# Nanobody mutations against a gamma-glutamylcyclotransferase AIG2-like domain

A tyrosine on a loop just beyond a helix marks one edge of this site on the gamma-glutamylcyclotransferase AIG2-like domain-containing protein. The binder is a nanobody, and all structures and binding outcomes described here are computed, not measured.

Target: MSSSGARHELLFSYGTLQLERVQLESFGRLLEGEEDAMPGFRRTMVEITDPEVLRKSGERFHPIVAPSGDPADEVAGKVFQVTAAELAAADLYEVADYKRVAVRLKSGKQAWVYIRA

Starting nanobody: DVQLQESGGGSVQAGGSLTLSCTASGLGVSFNIMGWYRQAPGKERELIATIYPRGGTDYKDSVQGRFIITRDNTGDNTKSTVTLQMNRLKPEDTAVYYCNTLDIFLDDQTWGQGTRVTVSS

Predicted complex (target, then binder):
Amino acid sequence: MSSSGARHELLFSYGTLQLERVQLESFGRLLEGEEDAMPGFRRTMVEITDPEVLRKSGERFHPIVAPSGDPADEVAGKVFQVTAAELAAADLYEVADYKRVAVRLKSGKQAWVYIRA
Amino acid sequence: DVQLQESGGGSVQAGGSLTLSCTASGLGVSFNIMGWYRQAPGKERELIATIYPRGGTDYKDSVQGRFIITRDNTGDNTKSTVTLQMNRLKPEDTAVYYCNTLDIFLDDQTWGQGTRVTVSS
């Protein structure tokens, strides 16, 4: 039983996890992945209104990926094969205001993605 | 949210050393990439040192060999302490130094309040 489907989960990433250096330094290995897209989502810029956060960051806007309400929108990225243990570890390490949700990618694959809650 | 607390800044003569510390608090901070930025008066904020969850490091050329970033994730996944040892300091190292975290899944950054370092000749 050598199929890639055995004992793996699919994780979609639209950001920094796509970098091989980040994979090695965070997971201890290169991840097997391929290009894909997540329909119905859009990367937008959200204004930072808290004066202390604005002062600390030096930025007026912060990028966010969120549902757009338009099925023609999409966010490009890569879908990676990860183990259930790796996914559980990532869940423990993510901080408040995030959630892991299931999405159907442009390819038709079902995958997990982390988004801001 | 991740909370960052910085310490260790101050004034020193050229050639001296200082140690900056940054503690990140929050659930799951152990997967965050952490680093130090600095901002000199009238200049843009620049990344000078990066440390990854598993201990890999990157440095800007201007500090390579003089600054050492280290990371300690002791106890549990809710705290991570990063230290920047700054040796052979030069007047051009004068800046406000900011600790930073990056969540690789959300691509979110969190910043410390900044700590001032002044290097006099």

Numbering runs sequentially along each chain, without an antibody scheme. At the start, the binder's CDR1 touches target Tyr93 and Val22, its CDR2 meets the helix bearing Arg21 and Glu25, and its CDR3 reaches from Thr16 to Tyr114. Each round mutates the baseline, the best nanobody so far.

## Round 1

Arginine goes in place of Gly55 in CDR2, which grazes target Glu25, and alanine in place of Leu106 in CDR3, which rests on target Tyr98, Tyr114 and Ile115. Predicted binding is far weaker, and no reliable pose emerges. Alanine may be too small to cover that hydrophobic patch, though arginine could also be responsible.

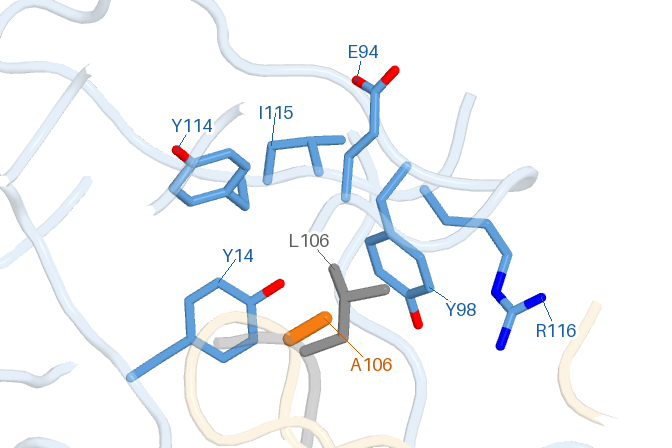
Alanine in place of Leu106 near target Tyr98, Tyr114 and Ile115, with the old side chain gray, the new one orange and the target blue. In every panel, a dashed line is a polar contact in that particular model; some don't hold up in repeat predictions, and the text doesn't count them.

## Round 2

This variant has tryptophan in place of Ile33, a CDR1 contact for target Val22, and histidine in place of Leu106 on the hydrophobic patch. It ranks far lower and cannot be placed with confidence. Tryptophan may crowd the helix, or histidine may be too polar for the patch.

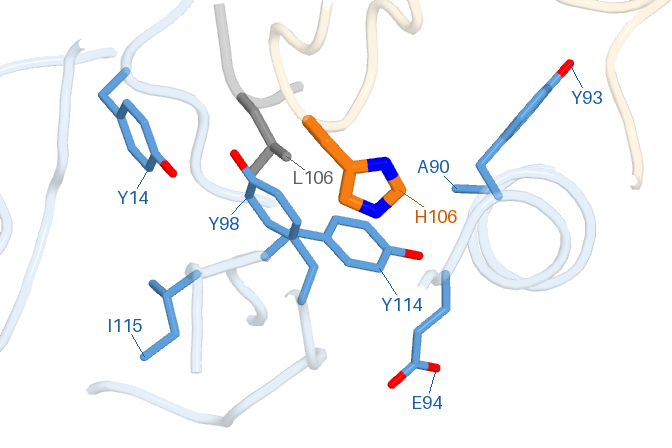
Histidine in place of Leu106, with target Tyr98, Tyr114 and Ile115.

## Round 3

Serine stands in place of Gly56, whose backbone hydrogen-bonds to target Glu25, and phenylalanine in place of Leu106. Predicted binding is reduced. Ser56 hydrogen-bonds to target Arg21 and Glu25, and Phe106 keeps leucine's partners, but binder Phe105 loses its backbone bond to target Tyr14 and binder Arg54 leaves target Ser26 and Gly28. These losses may outweigh the new bonds.

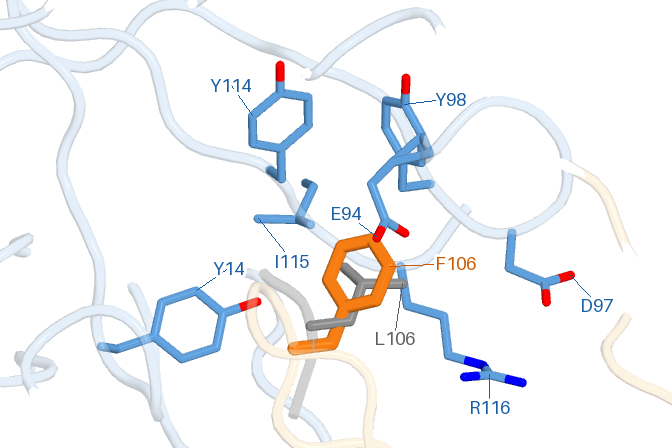
Phenylalanine in place of Leu106, with target Tyr14, Tyr98, Tyr114 and Ile115.

## Round 4

CDR3 takes valine in place of both Ile104, which touches target Val22, and Leu106. Predicted binding is essentially unchanged, so the starting design remains the baseline. Val104 meets target Thr16 and Val22, while Val106 still covers the patch. Both sites appear to accept a slightly smaller branched hydrophobe.

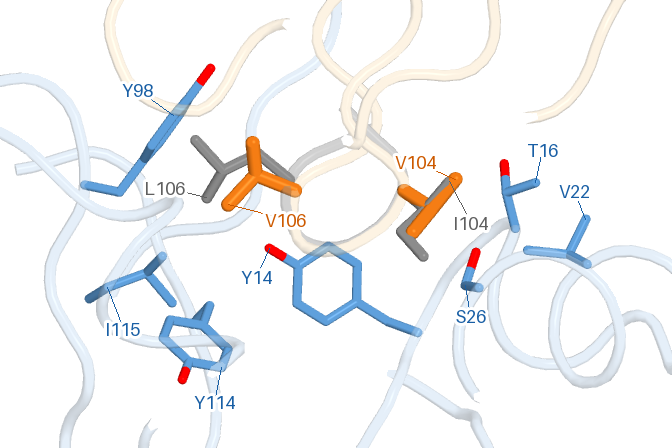
Valine in place of Ile104 and Leu106, with target Thr16, Val22, Tyr98 and Tyr114.

## Round 5

In CDR2, asparagine goes in place of Tyr52, which lies against target Arg21 and Glu25, and serine in place of Gly56. The variant is a far poorer predicted binder, with no dependable pose. Short, polar asparagine probably covers the carbon stems of those target side chains poorly, although serine may contribute.

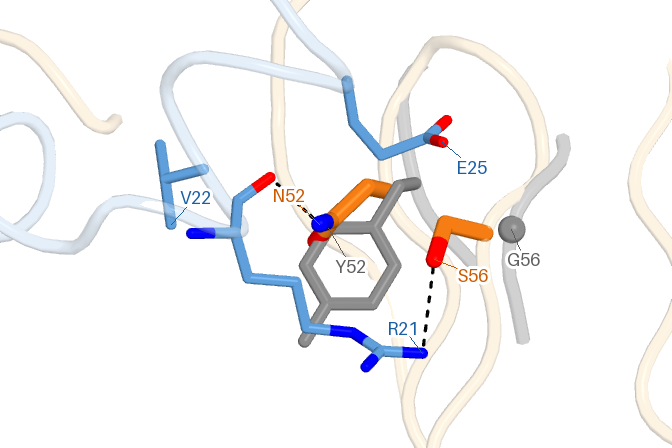
Asparagine in place of Tyr52 and serine in place of Gly56, with target Arg21, Val22 and Glu25.

## Round 6

Proline in place of Tyr52 accompanies glutamine in place of Leu102, a CDR3 residue that brushes target Thr16. The pair ranks far lower. Gln102 remains marginal, Pro52 reaches only target Glu25, and binder Ile33 and Thr57 lose target Val22 and Arg21, respectively. Proline's short, rigid ring plausibly loosens the fit along the helix.

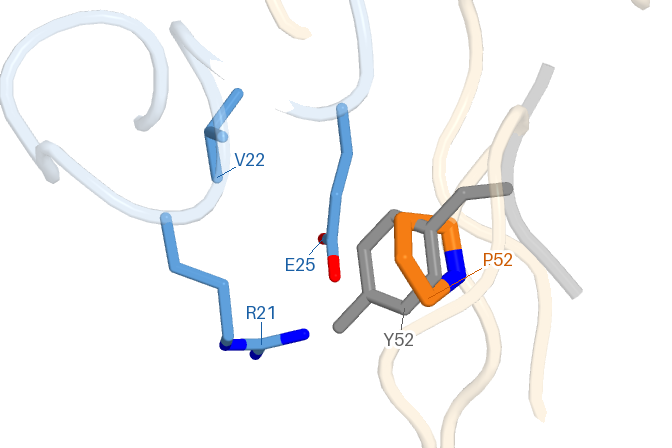
Proline in place of Tyr52, with target Arg21, Val22 and Glu25.

## Round 7

Aspartate goes in place of Ile104, beside target Val22, and threonine in place of Asp107, which touches target Gly15 and hydrogen-bonds to Thr16. Predicted binding is greatly reduced and the pose is uncertain. A charge against valine would be costly, as might losing the carboxylate that holds Thr16.

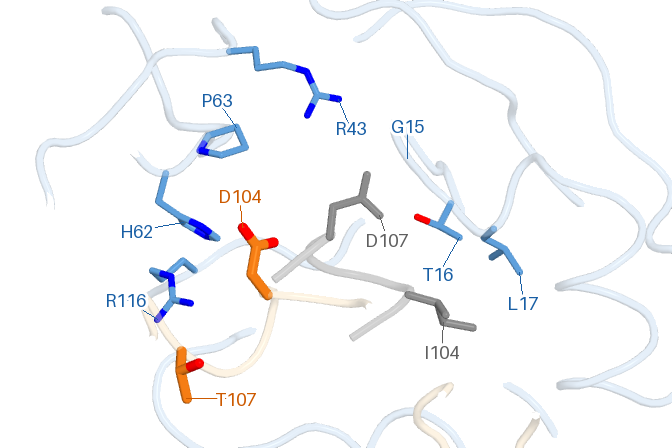
Aspartate in place of Ile104 and threonine in place of Asp107, laid onto the earlier pose near target Gly15, Thr16 and Leu17.

## Round 8

The mutations are isoleucine in place of the binder's Gly28, a CDR1 residue grazing target Tyr93, and tyrosine in place of Gly56, backbone-bonded to target Glu25. Predicted binding is far stronger, and this becomes the baseline. Ile28 packs against target Tyr93, Tyr56 lies on target Arg21 and Glu25, and binder Phe31 shifts toward target Ala89 and Ala90. Both new side chains likely bury surface that glycine leaves open, and their contributions cannot be separated.

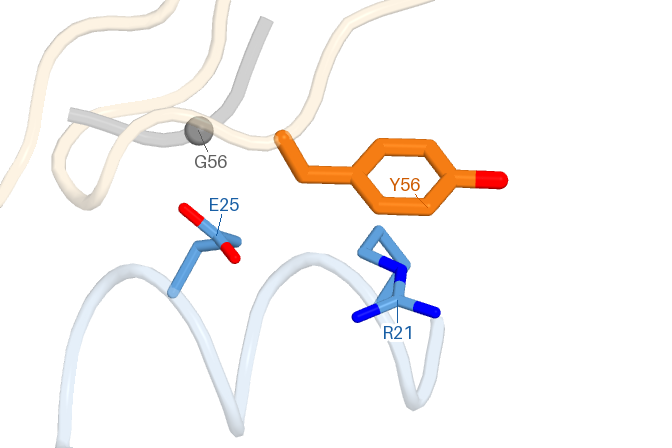
Tyrosine in place of Gly56, with target Arg21 and Glu25.

## Round 9

Threonine goes in place of Asn32 in CDR1, which has no stable target contact, and asparagine in place of Asp103 in CDR3, which skims target Tyr98. The variant ranks higher, and both mutations are kept. Asn103 packs against target Tyr93, while Thr32 shows no steady contact here. Removing a negative charge may help, since Asp103 lies near target Glu94 in the starting design.

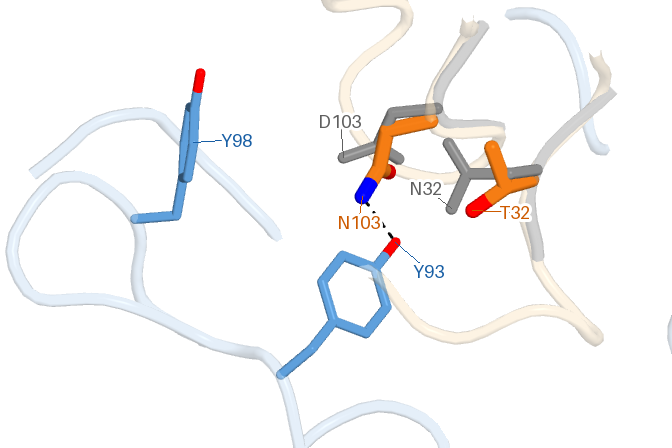
Threonine in place of Asn32 and asparagine in place of Asp103, with target Tyr93 and Tyr98.

## Round 10

Leucine is tried in place of Tyr52, on target Arg21 and Glu25, with isoleucine in place of Leu106 on the hydrophobic patch. This is a better predicted binder and the new baseline. Leu52 adds target Val22 to tyrosine's partners, and Ile106 retains leucine's. Closer nonpolar packing on the helix may explain the gain, though neither mutation is tested alone.

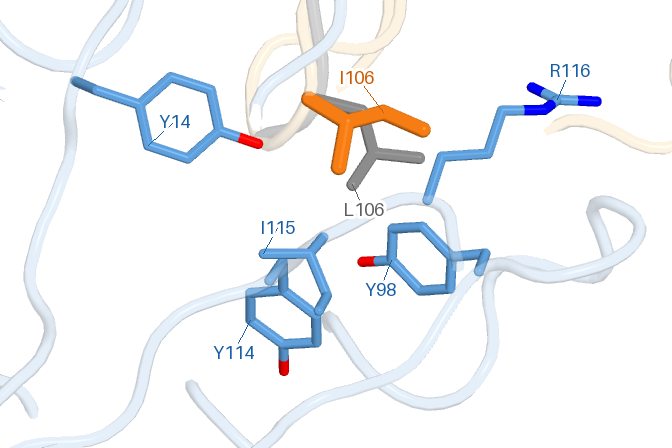
Isoleucine in place of Leu106, with target Tyr98, Tyr114 and Ile115.

## Round 11

Glutamate goes in place of Leu52, which spans target Arg21, Val22 and Glu25, and tyrosine in place of Asn103, next to target Tyr93. The ranking is about level, and the baseline stands. Glu52 forms a salt bridge with target Arg21 but loses Val22 and sits near the like-charged Glu25. Tyr103 hydrogen-bonds to target Tyr98 and the Ala90 backbone, while binder Leu27 and Phe31 lose target Tyr93. Gains and losses seem to cancel.

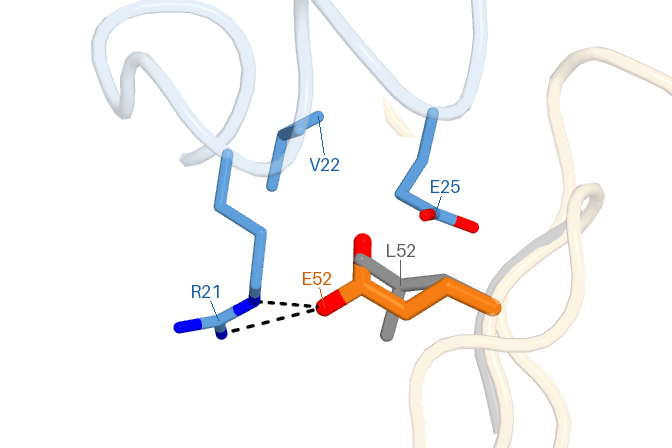
Glutamate in place of Leu52, with target Arg21, Val22 and Glu25.

## Round 12

CDR3 receives histidine in place of Phe105, nestled among target Leu11, Leu17, Phe27, Ala90 and Tyr114, and proline in place of Ile106. Predicted binding is far weaker, without a trustworthy pose. Histidine brings polarity to a hydrophobic pocket and proline constrains the backbone, so either could dislodge the loop.

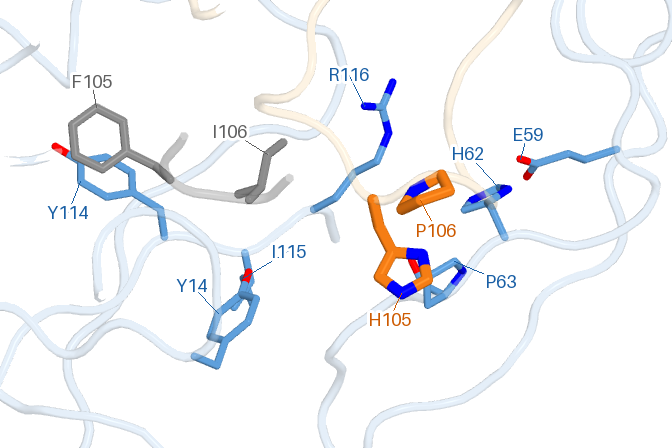
Histidine in place of Phe105 and proline in place of Ile106, laid onto the earlier pose near target Tyr14, Tyr114 and Ile115.

## Round 13

Asparagine stands in place of Gly26 in CDR1, at the fringe of target Tyr93 and Glu94, and tyrosine in place of Phe105 in the pocket. The variant ranks lower. Asn26 only grazes target Val95, Tyr105 loses target Phe27, and binder Asp1 loses its bonds to target Glu94 and Ala96. The pocket may disfavor a hydroxyl, or asparagine may disturb the nearby N-terminus.

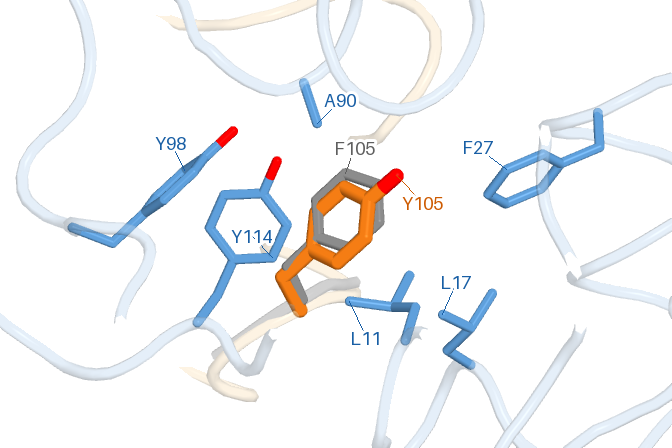
Tyrosine in place of Phe105, with target Leu11, Leu17, Phe27, Ala90 and Tyr114.

## Round 14

Phenylalanine goes in place of Tyr56, on target Arg21 and Glu25, and threonine in place of Ile106. Predicted binding is little changed, and neither is adopted. Phe56 keeps tyrosine's contacts, suggesting that the hydroxyl is dispensable. Thr106 loses target Ile115 but still meets Tyr98 and Tyr114, perhaps because it is branched like valine.

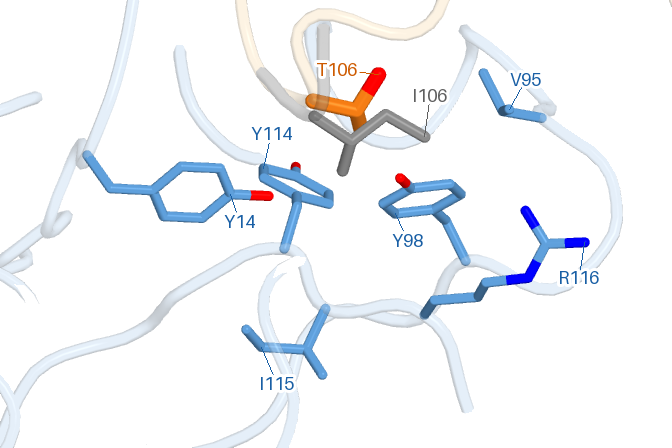
Threonine in place of Ile106, with target Tyr98, Tyr114 and Ile115.

## Round 15

This round puts glutamine in place of Gly55, now backbone-bonded to target Glu25, and valine in place of Leu102, now resting on target Thr16. It ranks alongside the baseline, which is retained. Gln55 preserves the bond, which needs no side chain. Val102 has no lasting contact, so Leu102's packing probably contributes little.

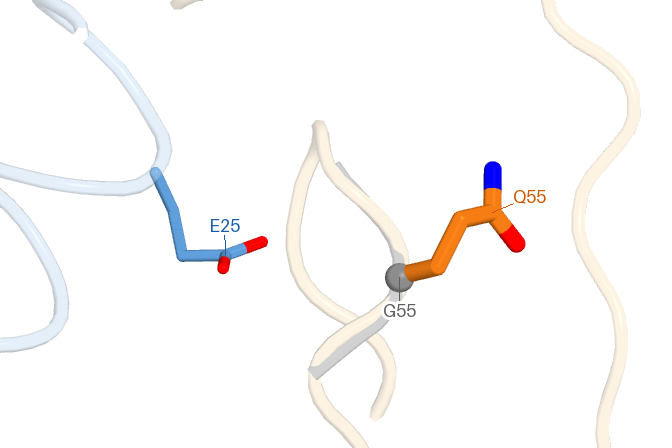
Glutamine in place of Gly55, with target Glu25.

## Round 16

Threonine goes in place of Ile104, which touches target Thr16 and Val22 and pairs backbones with Leu17, and arginine in place of Ile106. Predicted binding is sharply reduced. Thr104 keeps only target Val22, and Arg106 loses target Ile115. The Leu17 bond may be missed, and arginine's charge probably suits the patch poorly, with target Arg116 nearby.

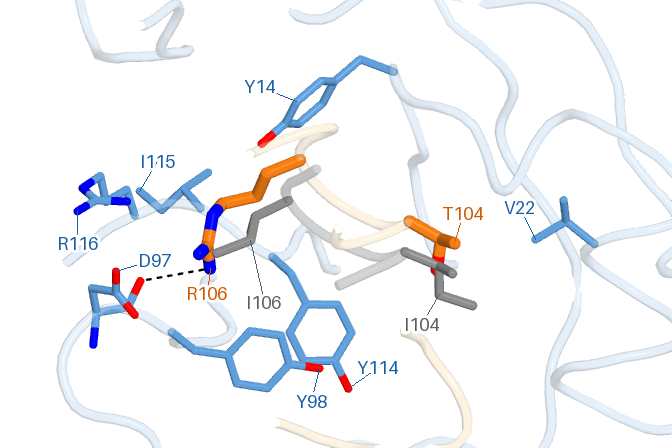
Threonine in place of Ile104 and arginine in place of Ile106, with target Val22, Tyr98, Tyr114, Ile115 and Arg116.

## Round 17

Lysine is put in place of Phe31, a CDR1 residue packed against target Ser26, Phe27, Ala89, Ala90 and Tyr93, and serine in place of Tyr56. The result is a far poorer predicted binder, and the pose moves. Lys31 makes only a backbone bond to target Tyr93, while Ser56 hydrogen-bonds to target Arg21 and touches Glu25. These polar contacts apparently cannot replace the packing of the rings.

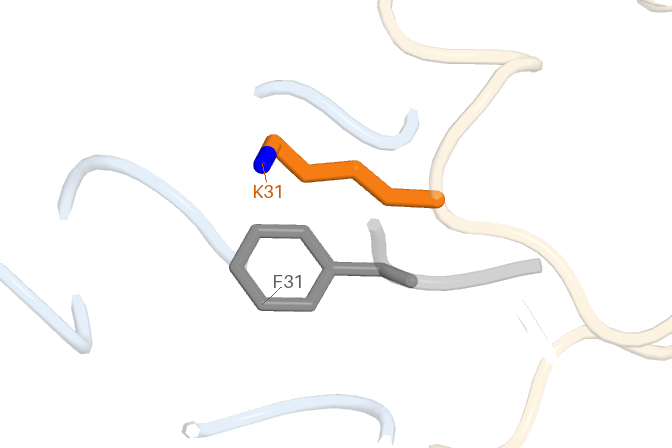
Lysine in place of Phe31, with the old binder laid onto the new pose and no target residue close enough to draw.

## Round 18

Tyrosine goes in place of Phe31, and phenylalanine in place of Asp107, hydrogen-bonded to target Thr16. The variant ranks far lower. Tyr31 keeps the old partners except target Tyr93, while Phe107 leaves Thr16 for target Tyr14, Arg43, Pro63, Ile64 and Val65. Losing the Thr16 bonds is a plausible cause, although the added hydroxyl may also cost something.

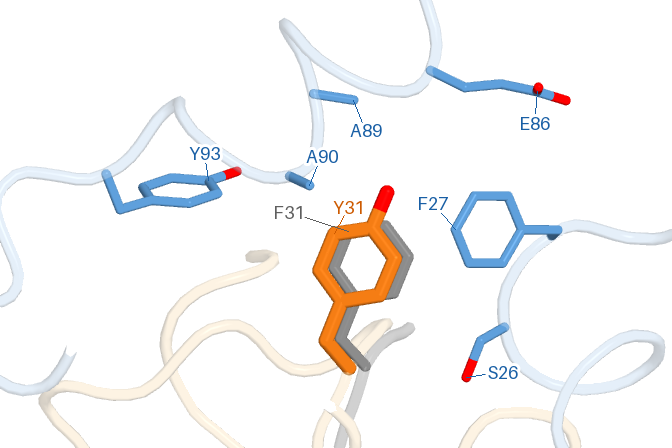
Tyrosine in place of Phe31, with target Ser26, Phe27, Ala89, Ala90 and Tyr93.

## The resulting design and what the target favors

The best design is the baseline from round 10, carrying Ile28, Thr32, Leu52, Tyr56, Asn103 and Ile106. It ranks far above the start, with a confidently modelled interface.

Final nanobody: DVQLQESGGGSVQAGGSLTLSCTASGLIVSFTIMGWYRQAPGKERELIATILPRGYTDYKDSVQGRFIITRDNTGDNTKSTVTLQMNRLKPEDTAVYYCNTLNIFIDDQTWGQGTRVTVSS

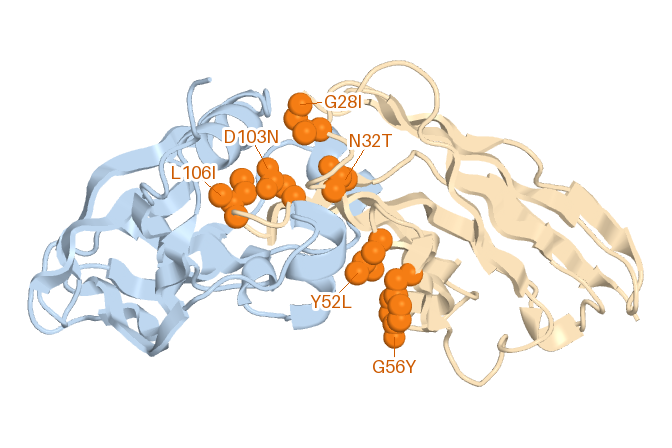
The final complex, with the target pale blue, the binder pale orange and side chains that differ from the start as orange spheres.

Because mutations come in pairs, preferences at single positions are inferences. In CDR3, the predictions favor phenylalanine at 105 for the pocket around target Leu17 and Phe27, flanked by branched hydrophobes at 104 and 106. Valine is tolerated at both, and threonine at 106. Binder Asp107 supplies hydrogen bonds to target Thr16, and a neutral residue at 103 suits the vicinity of target Tyr93 and Glu94.

In CDR1, they favor Ile28 against target Tyr93 and Phe31 between the target's helices. In CDR2, they favor leucine at 52 and an aromatic ring at 56, covering target Arg21 and Glu25 despite those residues' charges.

The predictions argue against replacing binder Phe31, Phe105 or Asp107. They also disfavor asparagine or proline at 52, serine at 56, polar residues at 104, and alanine, proline or bulky side chains at 106.